# Mutations in a minibinder against a Bacillales spermine/spermidine acetyltransferase

The target is a spermine/spermidine acetyltransferase from Bacillales, an enzyme that acetylates polyamines. Its site combines a helical face, carrying aromatic and basic side chains, with neighbouring strands and loops rich in acidic ones.

Target sequence: MIRKMEERDIPAVRQVAAESWHDTYEGIIPRGIRERFLSAAYSPASLKRRLEQSILYVAEHHDTVVGFANFSRLPDTGDAELSAIYLLPAYQGRGLGTALLESGIGELSGAERLYITVERENRNGIRFYQASGFSTVDEFEEDFGGHTLNSIRMMRSLR

Starting minibinder, 93 residues: MELDKYEIEYIREFLLEKGMSEDEASEDNVYKLAETVYLYLKNGGRLRKTDIEKVKEFAKKLGMSDEFGKIAAKFIKMNPQFLREQFGPYVQE

This is the structural model for those sequences.
């Protein structure tokens, strides 16, 4: 079941983010850098602000939150950003990612394009986005807390 | 903007790494950095092509030095994914 995230979901979303990140970025991002990022970016205050200022959906299985997705509208363009989509490893490959994505898109009426940025070595993420209608529009290096990422920006037309 | 202890620690560690003394890496200065970054992004600032002069302008509006503004610009440049997830709608490229 997909539903809007609520404040009570914050502890579960923190756990999903941590478990998914450690699984996804093993061998790609050093553990210490991942831990510092997660501690701050998924802190309770951070998630409370994101609940107030952006669009958040959760995936539930038997009353347990097993995934989430975070979307934002961009103020001036008619575009949107999918800033995060994560599932617990055991719940990947079951259509829940697609369900999260389509639920958030349904709230983005009027948006013309949806963007994401994904690390080049996150092969499962890239396959998911390609299968979901995204295509590459840019590639670049960027810093991530003192580590260099090789990032791919992808776009899906929502028209 | 209200920060919790995890966000304060993340920013404080950055300030110390950039050469601030323990006294200069105060909680007040952590909040000033966060507010500078927020104002920059909210007003159309770019992550990948950080406009250092605009960041310094927002730092100045908060009573901070040019050198503080340069440090805030480095924070933006070194933490784009953190900012993408924290601040939602911002120009990405």
């Amino acid at each position: 079941m997909i539903r809007k995230m609520e404040e009570r979901d914050i502890p579960a979303v923190r756990q999903v983010a941590a478990e998914s990140w450690h699984d996804t970025y093993e061998g790609i991002i050093p553990r210490g850098i991942r831990e510092r990022f997660l501690s701050a970016a998924y802190s309770p205050a951070s998630l409370k602000r994101r609940l107030e200022q952006s669009i958040l959906y959760v995936a539930e299985h038997h009353d347990t939150v097993v995934g989430f997705a975070n979307f934002s509208r961009l103020p001036d363009t008619g575009d949107a950003e999918l800033s995060a989509i994560y599932l617990l490893p055991a719940y990947q490959g079951r259509g829940l990612g697609t369900a999260l994505l389509e639920s958030g898109i349904g709230e983005l009426s009027g948006a013309e394009r949806l963007y994401i940025t994904v690390e080049r070595e996150n092969r499962n993420g890239i396959r998911f986005y390609q299968a979901s209608g995204f295509s590459t529009v840019d590639e670049f290096e960027e810093d991530f807390g003192g580590h260099t990422l090789n990032s791919i920006r992808m776009m899906r037309s929502l028209r | 903007m209200e920060l919790d202890k995890y966000e304060i620690e993340y920013i404080r560690e950055f300030l110390l790494e950039k050469g601030m003394s323990e006294d200069e890496a105060s909680e007040d200065n952590v909040y000033k950095l966060a507010e500078t970054v927020y104002l920059y992004l909210k007003n159309g600032g770019r992550l990948r092509k950080t406009d250092i002069e605009k960041v310094k302008e927002f730092a100045k509006k908060l009573g901070m030095s040019d050198e503080f503004g340069k440090i805030a610009a480095k924070f933006i440049k070194m933490n784009p994914q953190f900012l993408r997830e924290q601040f939602g709608p911002y120009v990405q490229e």

The binder's N-terminal loop and helix 1 lie along target residues R36 to R49. Its helices 4 and 5 reach target D138 to G145, and helix 5 also meets F37 to R50. All structures here are predictions, and each binding outcome is a score computed from them, not a measurement. Each candidate carries one binder mutation and is compared with the best design so far.

## Y10F

Y10F is predicted to boost binding. This helix 1 ring rests against target R36 and A40 with or without its hydroxyl, and binder R84 gains contact with target T117. The hydroxyl may be an unneeded polar group in a packing site. The mutation is carried forward.

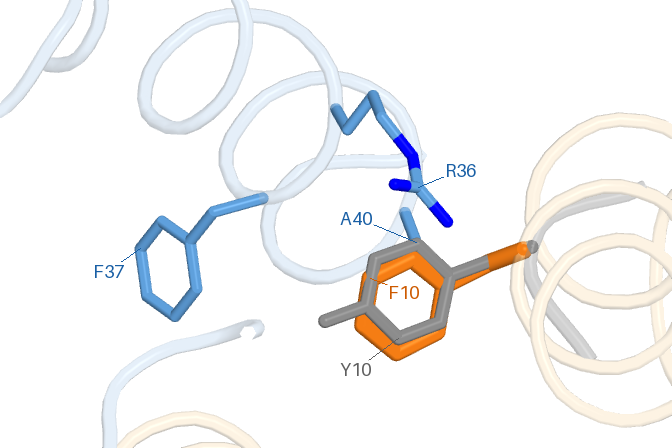
Y10F beside target R36, F37 and A40, with the old side chain gray, the new one orange and target residues blue. Dashes in these pictures mark polar contacts in a single prediction; the text goes by what most predictions agree on, which may be fewer bonds.

## R84N

R84N is far inferior by the score. In helix 5, arginine pairs with target E142 and lies against T117, whereas asparagine only grazes target E81 and S83. Binder R48 switches from target D138 to E142. Arginine's reach and charge both seem to matter.

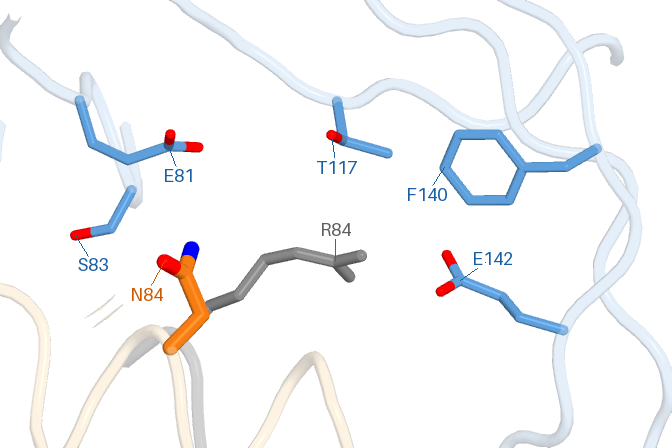
R84N with target E81, S83, T117 and E142.

## Q86W

The prediction for Q86W is diminished binding. Glutamine in helix 5 hydrogen-bonds to target S46. Tryptophan loses that bond and makes little contact with target S46, R49 or R50, suggesting a poor fit for a bulky ring.

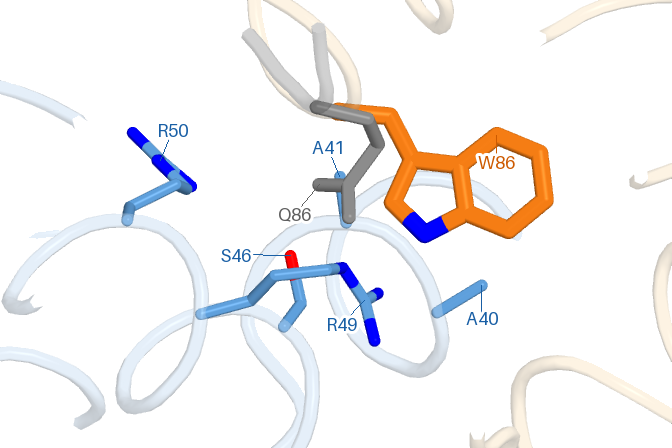
Q86W near target S46, R49 and R50.

## Q92N

Q92N leaves the score essentially level. The shorter amide in the C-terminal loop no longer reaches target P75, so that contact appears to contribute little. Q92 is retained.

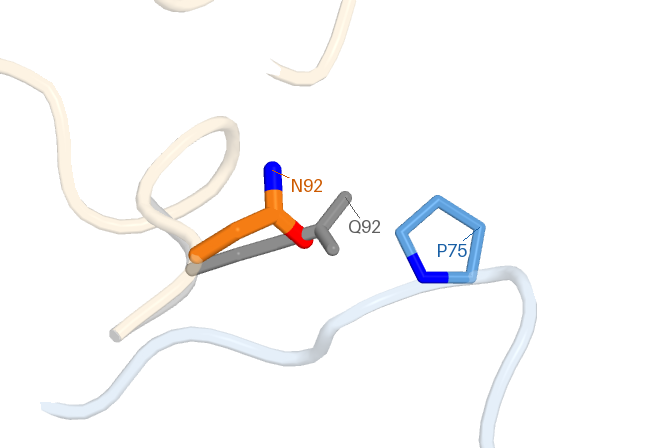
Q92N beside target P75.

## G88V

G88V is predicted to diminish binding. Glycine in helix 5 skims target S72 to L74. Valine contacts target S54 and S72, and its backbone hydrogen-bonds to S72, but binder P89 loses its own contact there. The added bulk may displace the helix.

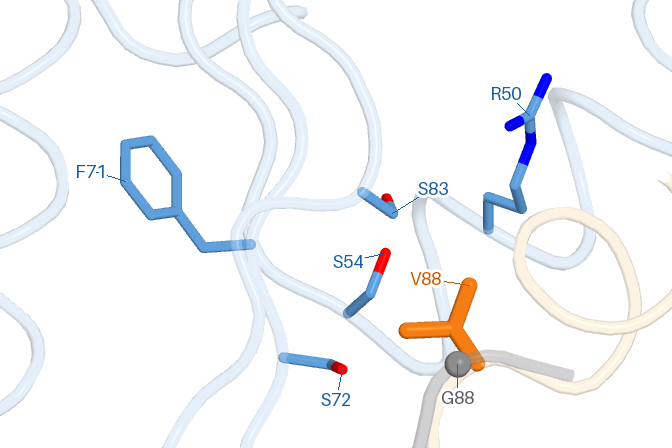
G88V with target R50, S54 and S72.

## G88T

G88T also scores as inferior. Threonine settles against target S72, while binder P89 loses S72 and binder R84 loses target T117. Polar and nonpolar branched side chains fare alike, which points to limited room.

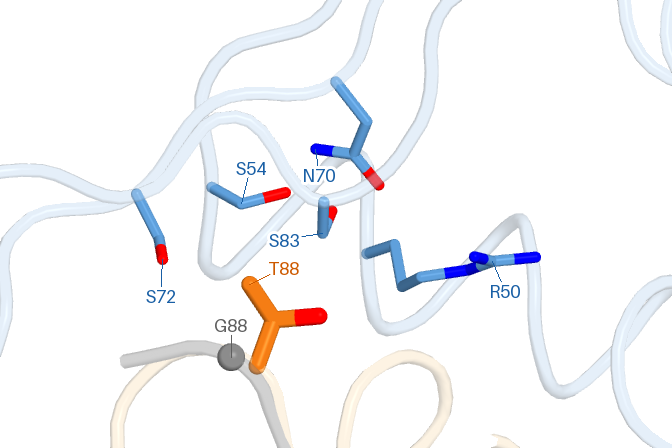
G88T with target S54, N70 and S72.

## D4F

With D4F, predicted binding falls sharply. Aspartate in the N-terminal loop hydrogen-bonds to target S43 and the backbone of A45. Phenylalanine cannot make these bonds, and the candidate has no reliable modelled placement on the target.

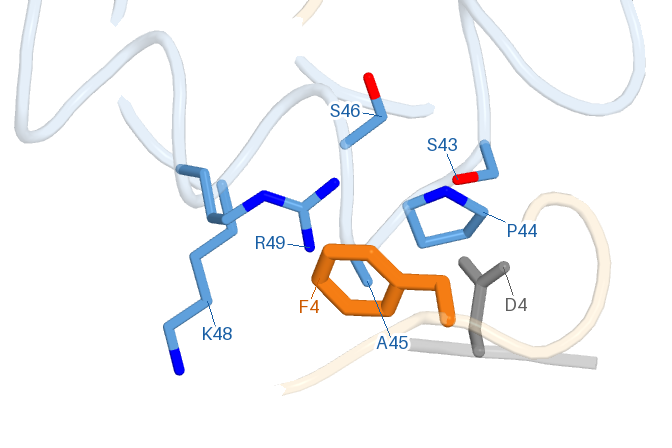
D4F, overlaid on the earlier design's pose, near target S43, A45 and R49.

## E13Y

E13Y is predicted to diminish binding greatly. Glutamate in helix 1 only brushes target R36, yet with tyrosine the complex cannot be modelled confidently. Lost charge attraction is a possible cause, but so faint a contact does not explain the drop.

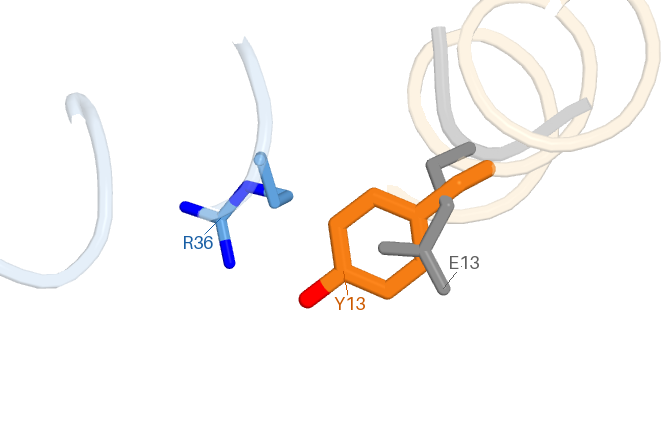
E13Y beside target R36.

## Q86H

By the score, Q86H is inferior. Histidine keeps a hydrogen bond to target S46 and adds one to R49, so the contacts do not account for the result. Taken with Q86W, it suggests that a flexible amide fits better than a ring.

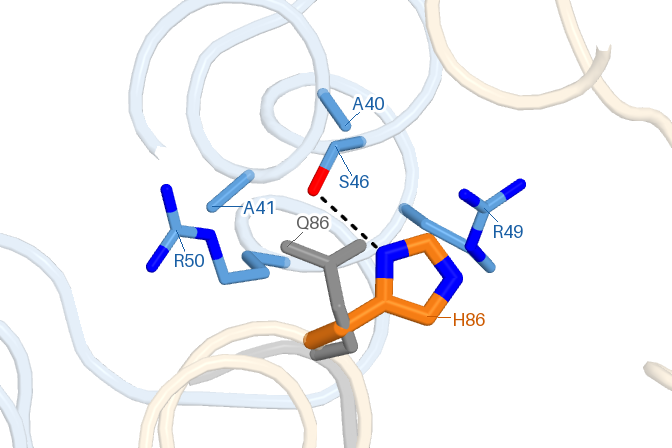
Q86H near target S46, R49 and R50.

## D4N

D4N brings a large loss in predicted binding. Asparagine keeps the hydrogen bond to target S43 but trades the A45 backbone bond for one to S46. Helix 1 contacts shift too: binder Y6 moves from target P44 to S39, E7 hydrogen-bonds to target S46, and E13 pairs with target R36. Both replacements of D4 remove a carboxylate, which probably suits the exposed backbone amide and nearby basic residues of this target helix.

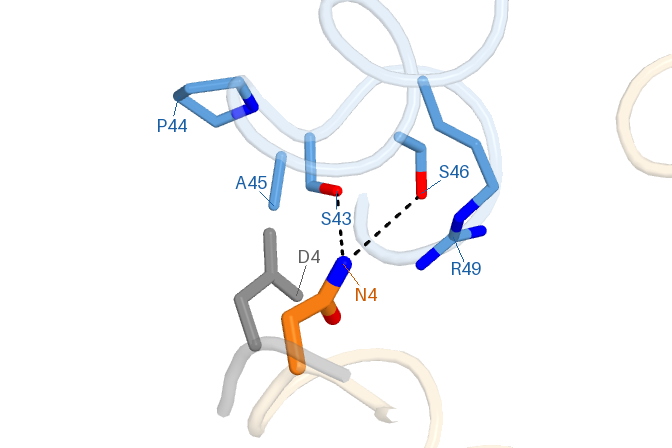
D4N with target S43, A45, S46 and R49.

## R48H

R48H ranks as inferior by the score. Histidine in this binder loop still lies against target F140 but loses arginine's salt bridge to D138. A short, mostly neutral side chain seems less suited to this acidic strand.

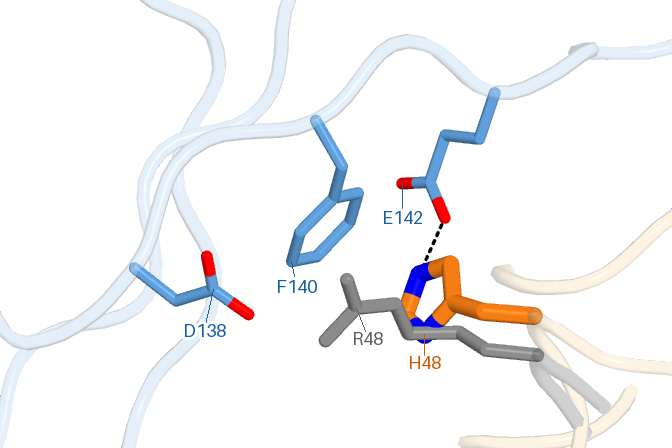
R48H with target D138, F140 and E142.

## F14W

F14W is predicted to diminish binding severely. Neither ring at this helix 1 position holds a contact with the target, but binder M78 loses its backbone hydrogen bond to target G145. The larger ring may disturb the binder's own packing.

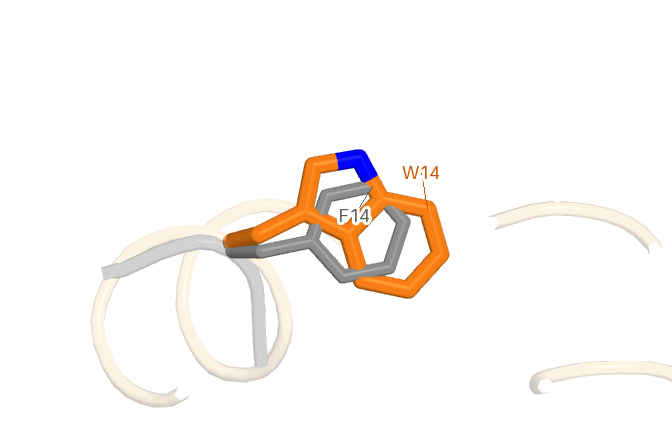
F14W, with no target residue close enough to be drawn.

## Y90K

The score marks Y90K as far inferior. Tyrosine in helix 5 lightly touches target Q53 and P75, and lysine brushes only P75. This small change leaves the loss unexplained, although the ring might support the binder's fold.

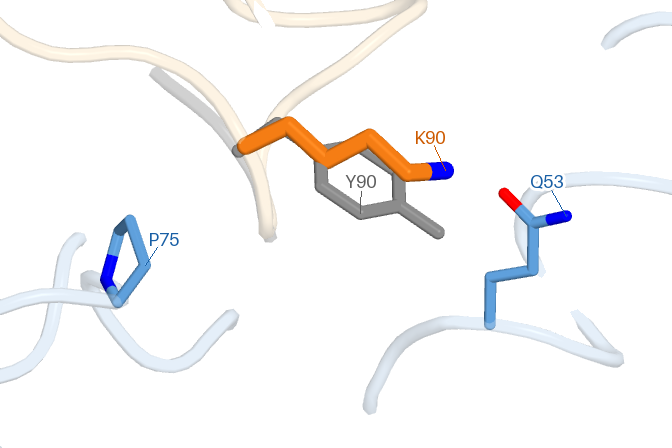
Y90K near target Q53 and P75.

## Y6F

Y6F lowers predicted binding. Both rings sit against target S43 and P44 from helix 1, so the contacts offer no clear cause. Removing a hydroxyl evidently has different effects at binder positions 6 and 10.

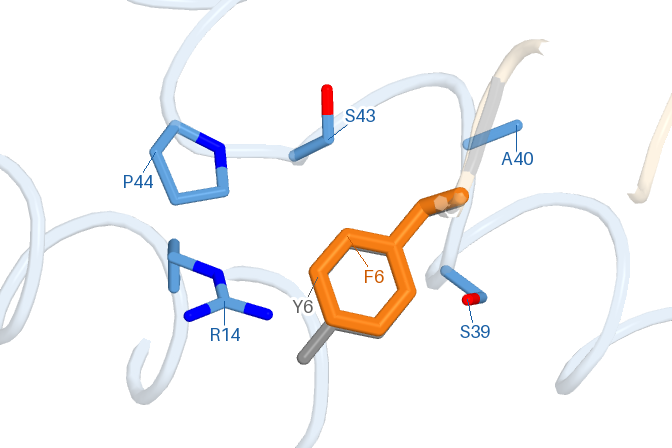
Y6F with target S39, S43 and P44.

## M78R

M78R is superior by the score. Methionine in helix 4 rests against target D143, and arginine turns that contact into a salt bridge. It keeps the backbone hydrogen bond to target G145 and adds packing on G145 and G146. Complementary charge probably explains the gain, and the best design so far now carries Y10F and M78R.

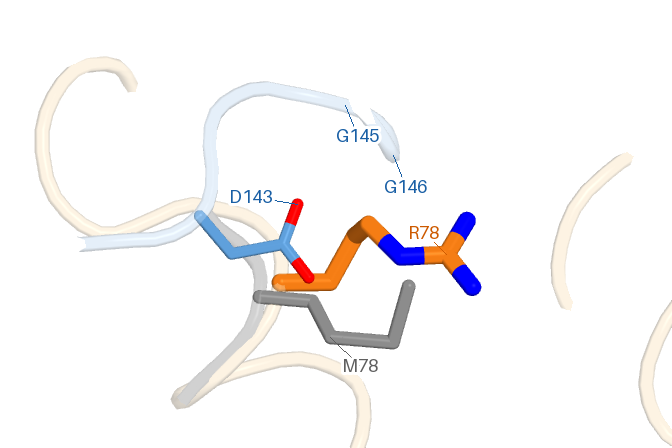
M78R with target D143, G145 and G146.

## V91F

V91F makes no appreciable difference to predicted binding. Valine in the C-terminal loop grazes target L74 and P75, while phenylalanine sits against L74 and E81. The extra contact brings no evident benefit, and V91 stays.

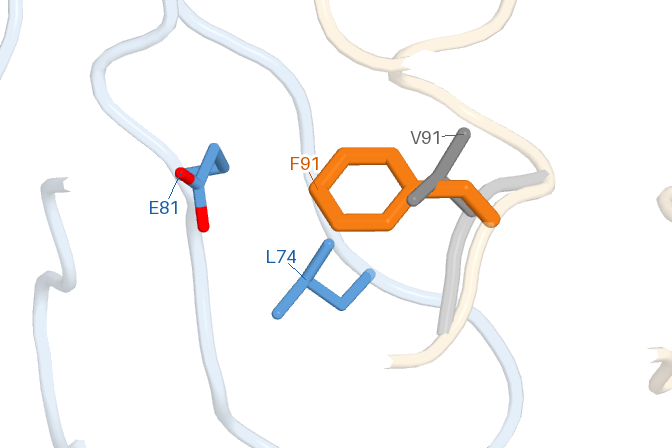
V91F beside target L74 and E81.

## E85W

E85W is predicted to diminish binding. Glutamate in helix 5 hydrogen-bonds to target Y42 and forms a salt bridge with R50. Tryptophan gives up both, though it packs widely, from target A41 to N70 and A84, and hydrogen-bonds to S46 and the A41 backbone. Binder Q81 also loses its bond to the target S83 backbone. Added surface apparently cannot replace the carboxylate's interactions.

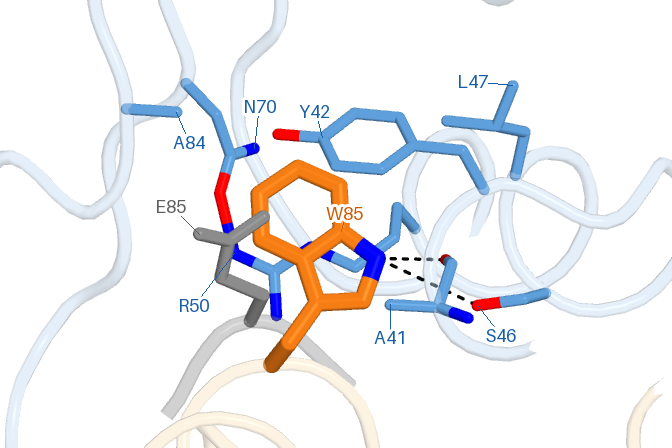
E85W among target A41, Y42, R50, N70 and A84.

## V91A

The score is practically unchanged for V91A. Alanine keeps only a faint contact with target L74, and binder E93 comes near the like-charged target E142. Position 91 seems tolerant of both smaller and larger side chains, and the mutation is not adopted.

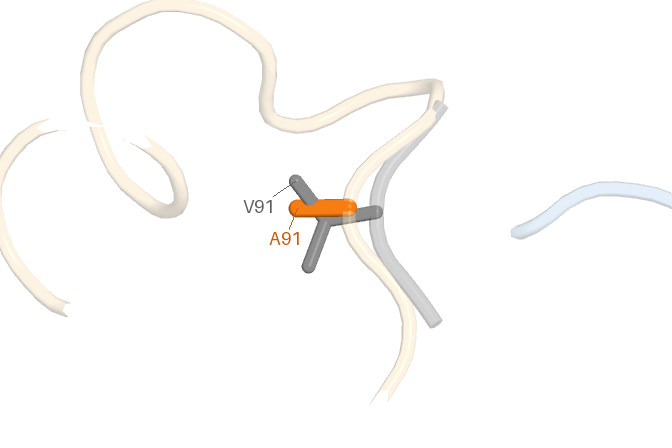
V91A, with no target residue near enough to be shown.

## The resulting design

The best design overall carries Y10F and M78R. It is far superior to the start by the score, and its interface is predicted with confidence.

Final sequence: MELDKYEIEFIREFLLEKGMSEDEASEDNVYKLAETVYLYLKNGGRLRKTDIEKVKEFAKKLGMSDEFGKIAAKFIKRNPQFLREQFGPYVQE

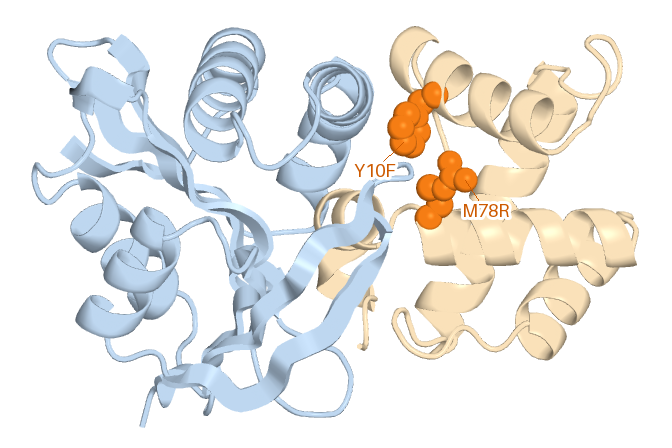
The whole final complex, with the target pale blue, the binder pale orange and the side chains that differ from the start as orange spheres.

## What the target wants from a binder

The predictions favor matching charges across the site. On the acidic side, they favor arginine at binder positions 48, 78 and 84, facing target D138, D143 and E142 respectively. On the helical face, they favor carboxylates: binder D4 at target S43 and A45, and binder E85 at target Y42 and R50. Binder Q86 supplies a flexible hydrogen-bonding partner for target S46.

Among the rings, the models prefer binder F10 against target R36 and A40, and binder Y6 against target S43 and P44. Binder E7, P80, Q81 and F82 also lie in the interface, but their preferences are untested.

The predictions argue against neutralizing binder D4, shortening R48 or R84, placing rings at 85 or 86, and putting branched side chains at G88. They also favor keeping binder E13, F14 and Y90, despite little or no target contact. Binder positions 91 and 92 tolerate the changes tried. Extra contacts alone do not raise predicted binding, particularly when they come at the cost of an existing polar interaction.